User: The target is a bacterial calcium-binding protein, possibly one domain of it.

Target sequence: MTEQRNVRLGFETLEDRGVPAGVVRTSFHLGLLTLTGDNLNNSVRLQFGSTGRTVSILGLDNTVIAGPNFANGVRDISINMQGGNDLVLIWGGTLAGSVSMNMGQGSDRVIIGYTTIGNKLTITDPLGPIEVAITVATIQNSTAILSSPNDDTVTLVQSNFRGPFLLNTGNGADDVTLTGSNFNSSFLGLLGDGNDIIRLTNCFFGQPGVLDGGNGTDTLTQVGVIGTPVTISIP

Starting minibinder: MIEEKLKEAKEKGYSEKILKKIKDFVKENPKFAEYMLEMMLSIGSGKVNKKIYEKMFEVLSPDEQFKLLRAFRKIL

All structures and changes in binding here are a computational model's predictions, not measurements.

What happens with the binder mutations V48→P, L69→F and R73→K?

Model: This variant is strongly disfavored by the calculation. In the starting binder, loop residue V48 rests on target V136 and Q158, while on helix 5, L69 grazes the target and R73 forms a salt bridge with target E131. The variant has no reliable pose, so no single mutation can be blamed. The starting design remains the template, the best so far.

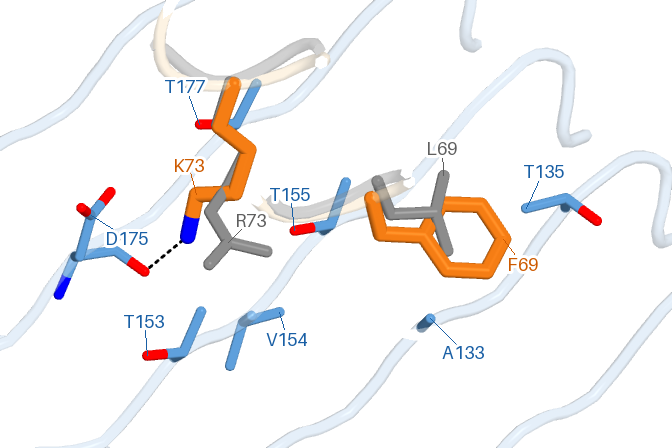
R73→K and L69→F near target A133, T135 and D175, with old side chains gray, new ones orange and target residues blue. These views use one predicted model apiece and draw its polar contacts as dashes; the description keeps to bonds found in a majority of the models.

User: What about Y53→T, E54→K and R73→K?

Model: The result is far inferior by the score. On the template's helix 4, Y53 lies against target T135 and V136 and hydrogen-bonds to Q158, while E54 just brushes target W91 and Y114. With both changed alongside R73, the binder cannot be placed confidently, leaving the cause unclear.

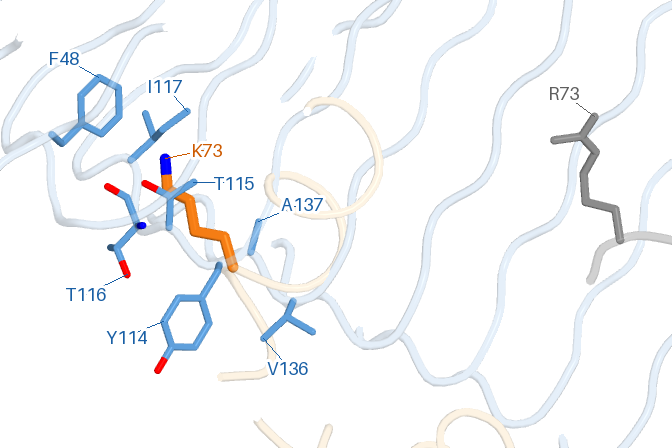
R73→K, overlaid on the template's pose, with target Y114, T116 and V136.

User: And E54→K, Q65→L and F72→I?

Model: These are computed to be favorable, and the variant becomes the template. K54 settles against target Y114 and L65 against target I111, where their predecessors hardly reach. I72 gives up the phenylalanine's contact with target T179, but binder L76 gains one with T201. Leucine plausibly suits the nonpolar I111 better than glutamine does, though the mutations share the credit.

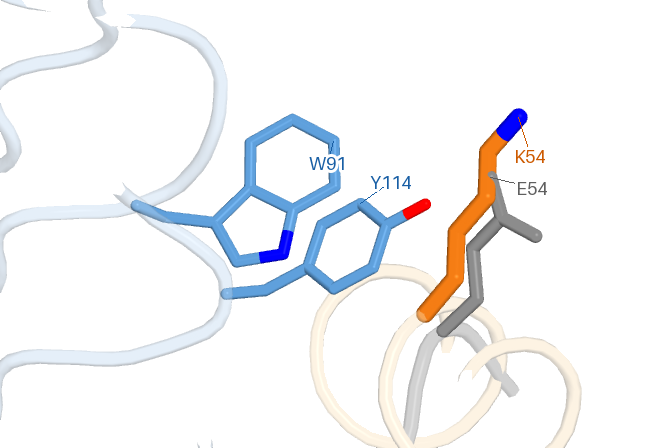
E54→K beside target W91 and Y114.

User: How do Y53→T, L69→F and R73→K fare?

Model: They are about level by the score, so the template stays. T53 trades the hydrogen bond to target Q158 for contact with Y114, and F69 reaches target A133 as well as T135. Of the arginine's salt bridges to target E131 and D175, K73 keeps the latter. All three mutations appear in earlier, strongly disfavored variants, so their effects seem to depend on the surrounding sequence.

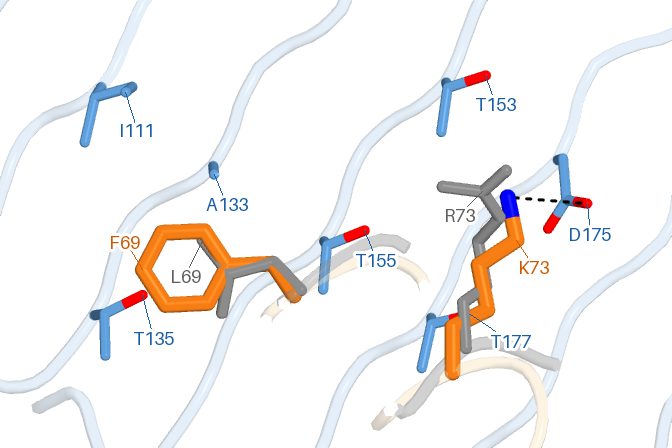
R73→K and L69→F with target A133, T135, D175 and T177.

User: What do P62→A, L69→A and R70→L do?

Model: The calculation heavily disfavors them, and no dependable pose emerges. In the template, P62 sits on target L87 and L89, L69 meets target T135, and R70 pairs with target E131. Trimming two nonpolar side chains and removing a charge may cost helix 5 too much of its hold.

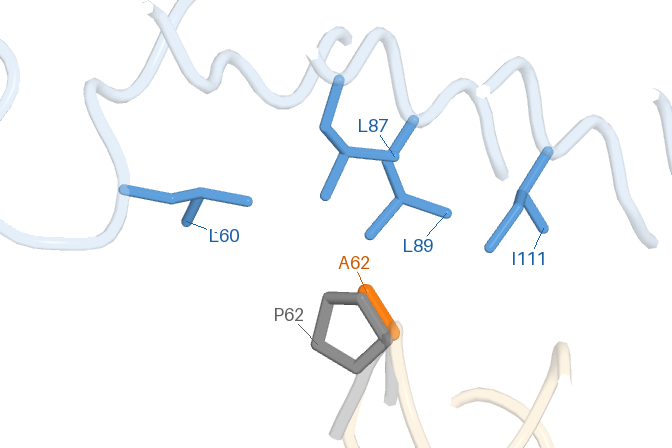
P62→A near target L60, L87, L89 and I111.

User: Suppose the mutations are F66→L and R73→Q.

Model: That variant is inferior by the score. Like the phenylalanine, L66 touches target R109, I111 and E131. Q73 hydrogen-bonds to target D175 and T177, but cannot make the arginine's salt bridges. Losing a positive charge beside acidic residues is the likelier cause, although neither mutation is tested alone.

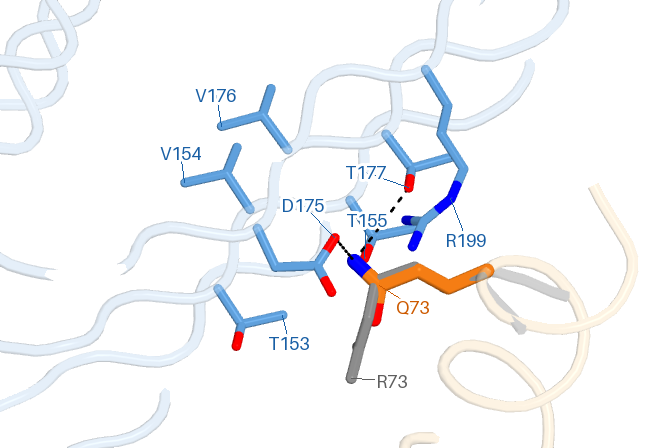
R73→Q among target T153, D175, T177 and R199.

User: What comes of K54→I, E58→W and L69→P?

Model: They are computed to be highly unfavorable, with no trustworthy placement. The template's K54, E58 and L69 contact target Y114, W91 and T135, respectively. Proline may distort helix 5, and a bulky tryptophan may crowd target W91.

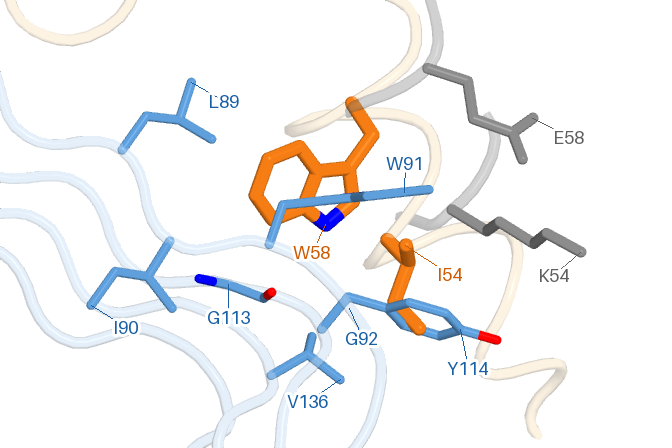
E58→W and K54→I, overlaid on the template's pose, near target W91 and Y114.

User: How about S42→L, K54→E and E58→Q?

Model: This set is disfavored by the calculation. On helix 3, L42 keeps the backbone hydrogen bond to target Q158 but loses the one from the serine side chain. Its neighbor I43 loses contact with target V157 and a backbone hydrogen bond to N202. E54 and Q58 both lie against target W91, so the trouble may be around helix 3, though the charge changes could also matter.

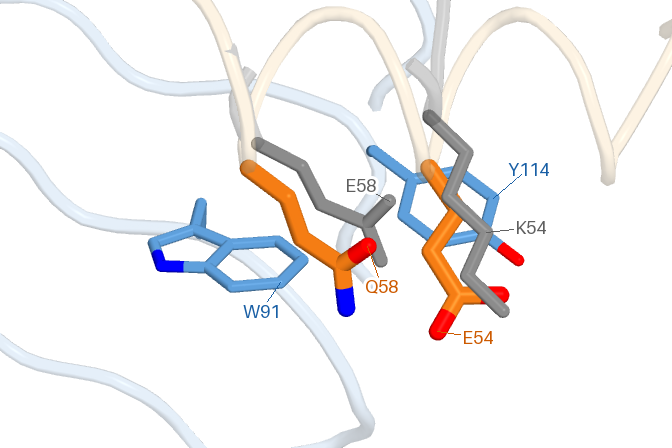
K54→E and E58→Q beside target W91 and Y114.

User: And L65→A, F66→K and L69→D?

Model: By the score this is far inferior, and its pose is uncertain. The three template residues cover a patch of the target's strands that includes I111 and T135. The mutations probably strip away nonpolar packing and bury charges, with K66 near the target's positive R109.

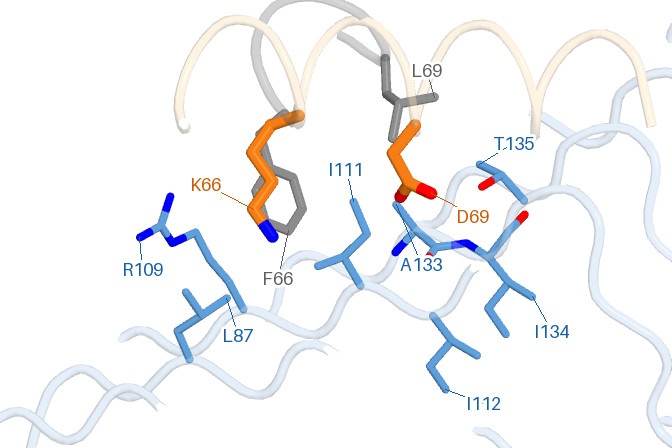
F66→K and L69→D, overlaid on the template's pose, near target R109, I111 and T135.

User: What follows from Y53→A, L69→W and R70→P?

Model: The calculation strongly disfavors the combination and finds no convincing pose. Alanine cannot reproduce the tyrosine's hydrogen bond to target Q158, and tryptophan is much larger than the leucine on target T135. Proline removes the charge that pairs with target E131 and may also bend helix 5.

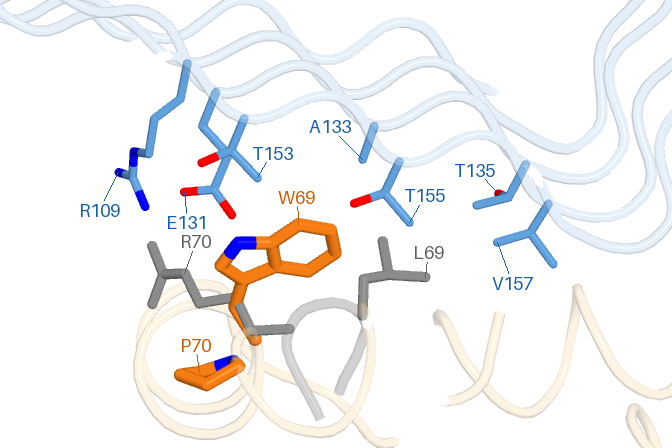
L69→W and R70→P, overlaid on the template's pose, near target R109, E131 and T135.

User: What of Y53→W, F57→R and F66→V?

Model: These are computed to be very unfavorable, leaving the binder without a settled position. In the template, F57 on helix 4 nestles against target W91, I111 and G113, while Y53 meets target V136 and F66 shares I111. Arginine may be a poor match for that largely nonpolar patch, but the two size changes could contribute.

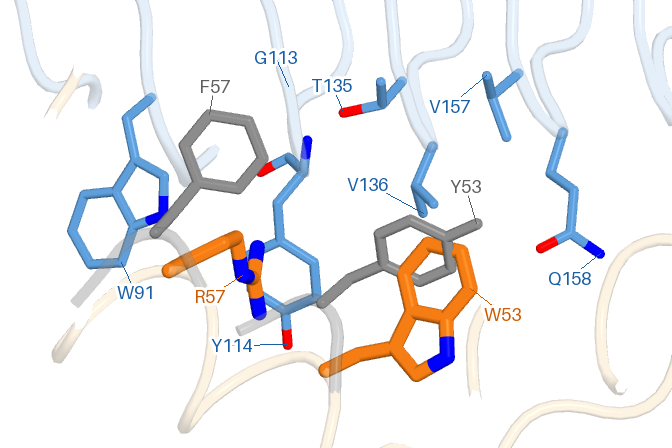
F57→R and Y53→W, overlaid on the template's pose, near target W91, Y114 and V136.

User: How does the binder respond to V48→M, E58→D and F66→H?

Model: It is much inferior by the score, with no reliable pose to inspect. The template's V48 touches target V136 and Q158, E58 reaches target W91, and F66 covers target I111. A longer loop side chain, a shorter acid and a more polar ring could each disturb that fit.

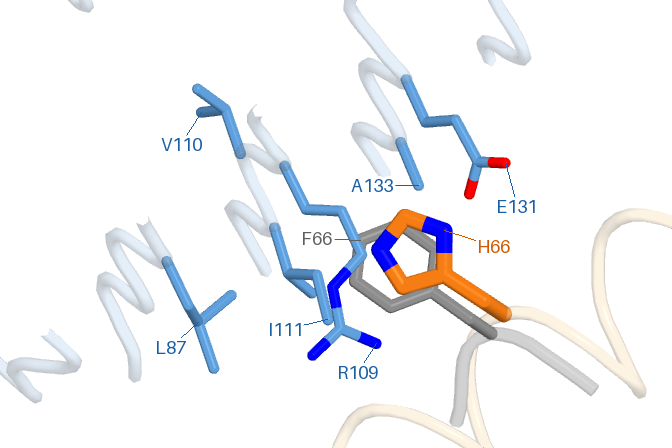
F66→H near target R109, I111 and E131.

User: What about M39→T, Y53→T and F66→L?

Model: The calculation favors this variant, which becomes the template. T39 on helix 3 grazes target V157, whereas the methionine has no lasting contact. T53 exchanges the hydrogen bond to target Q158 for packing against Y114, and L66 keeps the phenylalanine's partners. Binder F57 gains target L89 and Y114, although it and L65 lose I111. Smaller side chains may let the helices reseat, but the contacts single out no mutation.

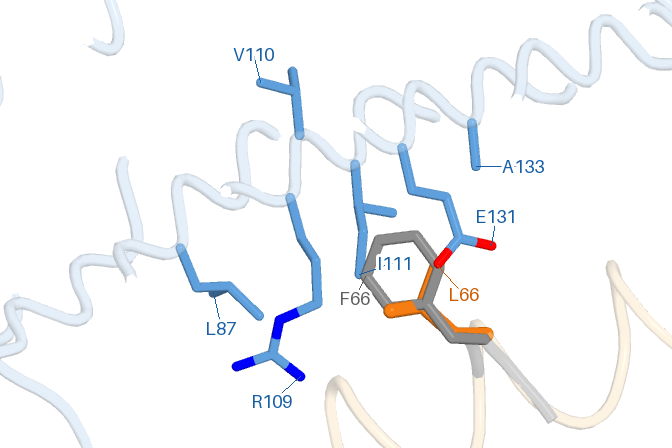
F66→L with target L87, R109, I111 and E131.

User: And M1→D with A9→M?

Model: The pair is computed to be roughly neutral and is not kept. Neither the binder's first residue nor position 9 on helix 1 steadily touches the target, before or after. Binder L76 loses contact with target T201 at no evident cost.

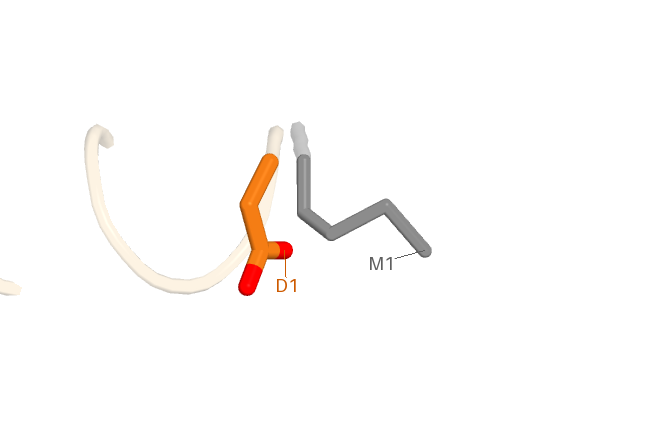
M1→D, with no target residue close enough to draw.

User: What is the effect of F57→N and R73→L?

Model: They are sharply disfavored by the calculation, which cannot place the binder with confidence. The template's F57 spans target L89, W91, G113, Y114 and T135, and R73 forms a salt bridge with target D175. Putting a small polar group on the nonpolar patch and a nonpolar one by the acid plausibly mismatches both sites.

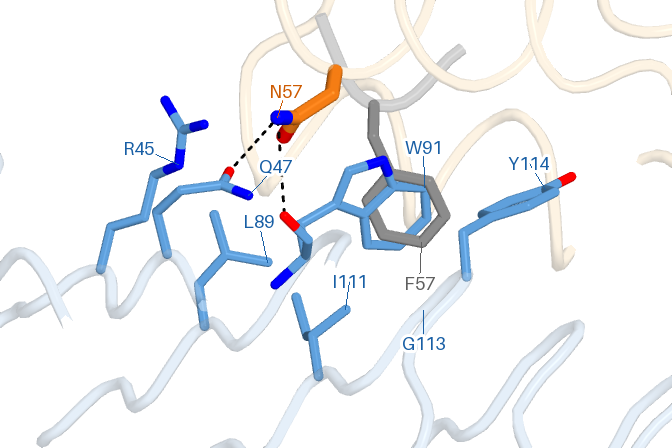
F57→N among target L89, W91, I111 and Y114.

User: How do S42→G and K50→Y compare?

Model: They are superior by the score and enter the template. On helix 4, Y50 keeps the lysine's contact with target Y114 and adds V136. G42 only skims target Q158, losing the serine's packing and backbone hydrogen bond. The broad aromatic ring may supply the gain, though glycine's part cannot be separated.

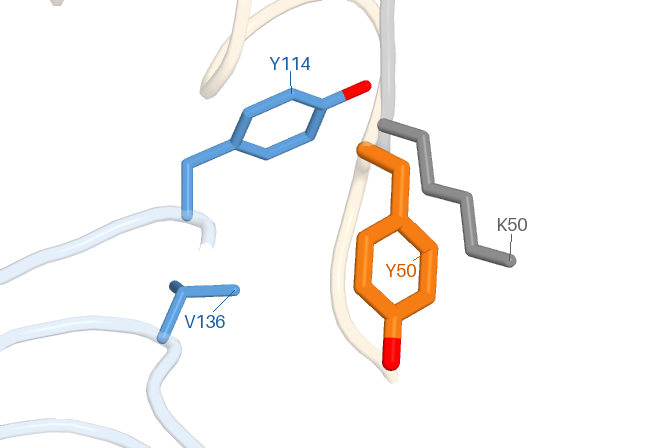
K50→Y beside target Y114 and V136.

User: And I18→V with R73→K?

Model: The score is essentially unchanged, and the template stays. Position 18 on helix 2 makes no steady target contact either way. K73 preserves the salt bridge to target D175 and, like arginine, sits near the target's positive R199, suggesting that either basic residue can serve here.

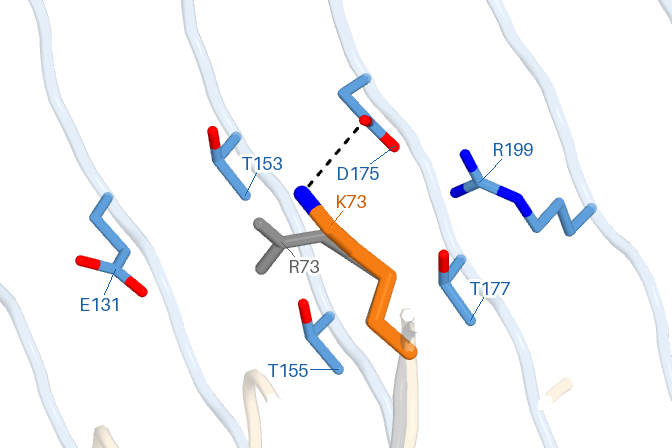
R73→K near target D175, T177 and R199.

User: Which design is best overall, and what does this target want?

Model: The best design is: MIEEKLKEAKEKGYSEKILKKIKDFVKENPKFAEYMLETMLGIGSGKVNYKITKKMFEVLSPDELLKLLRAIRKIL

It carries M39→T, S42→G, K50→Y, Y53→T, E54→K, Q65→L, F66→L and F72→I. It is far superior to the start by the score, and its predicted interface is confident.

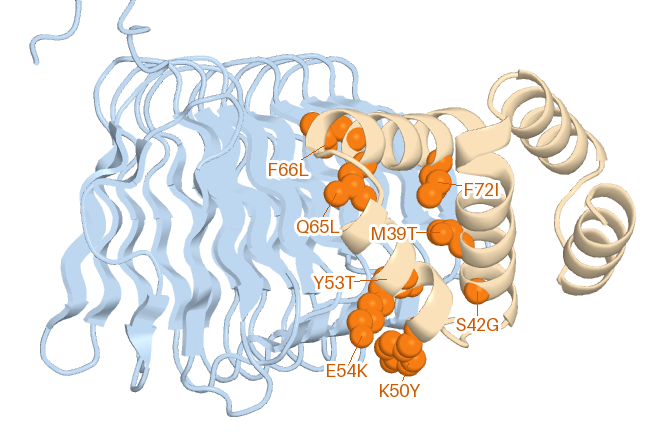
The final complex, with the target pale blue, the binder pale orange and side chains that differ from the start as orange spheres.

The predictions favor nonpolar cover across the target's strands: binder F57 on target L89, W91 and I111, leucines 65 and 66 around target I111, P62 on target L87, and leucine, or perhaps phenylalanine, at 69 on target T135. Around target Y114 and V136, they favor the combination of aromatic Y50, small T53 and long K54. Binder I43 and V48 add nonpolar contact at target Q158.

They also favor complementary charges beside that patch: binder D63 with target R109, R70 with target E131, and a basic residue at 73 with target D175.

Because the mutations come in groups, the warnings are inferences. The predictions argue against polar or charged replacements at binder positions 57, 66 and 69, prolines at 69 or 70 within helix 5, and removing the positive charge at 70 or 73.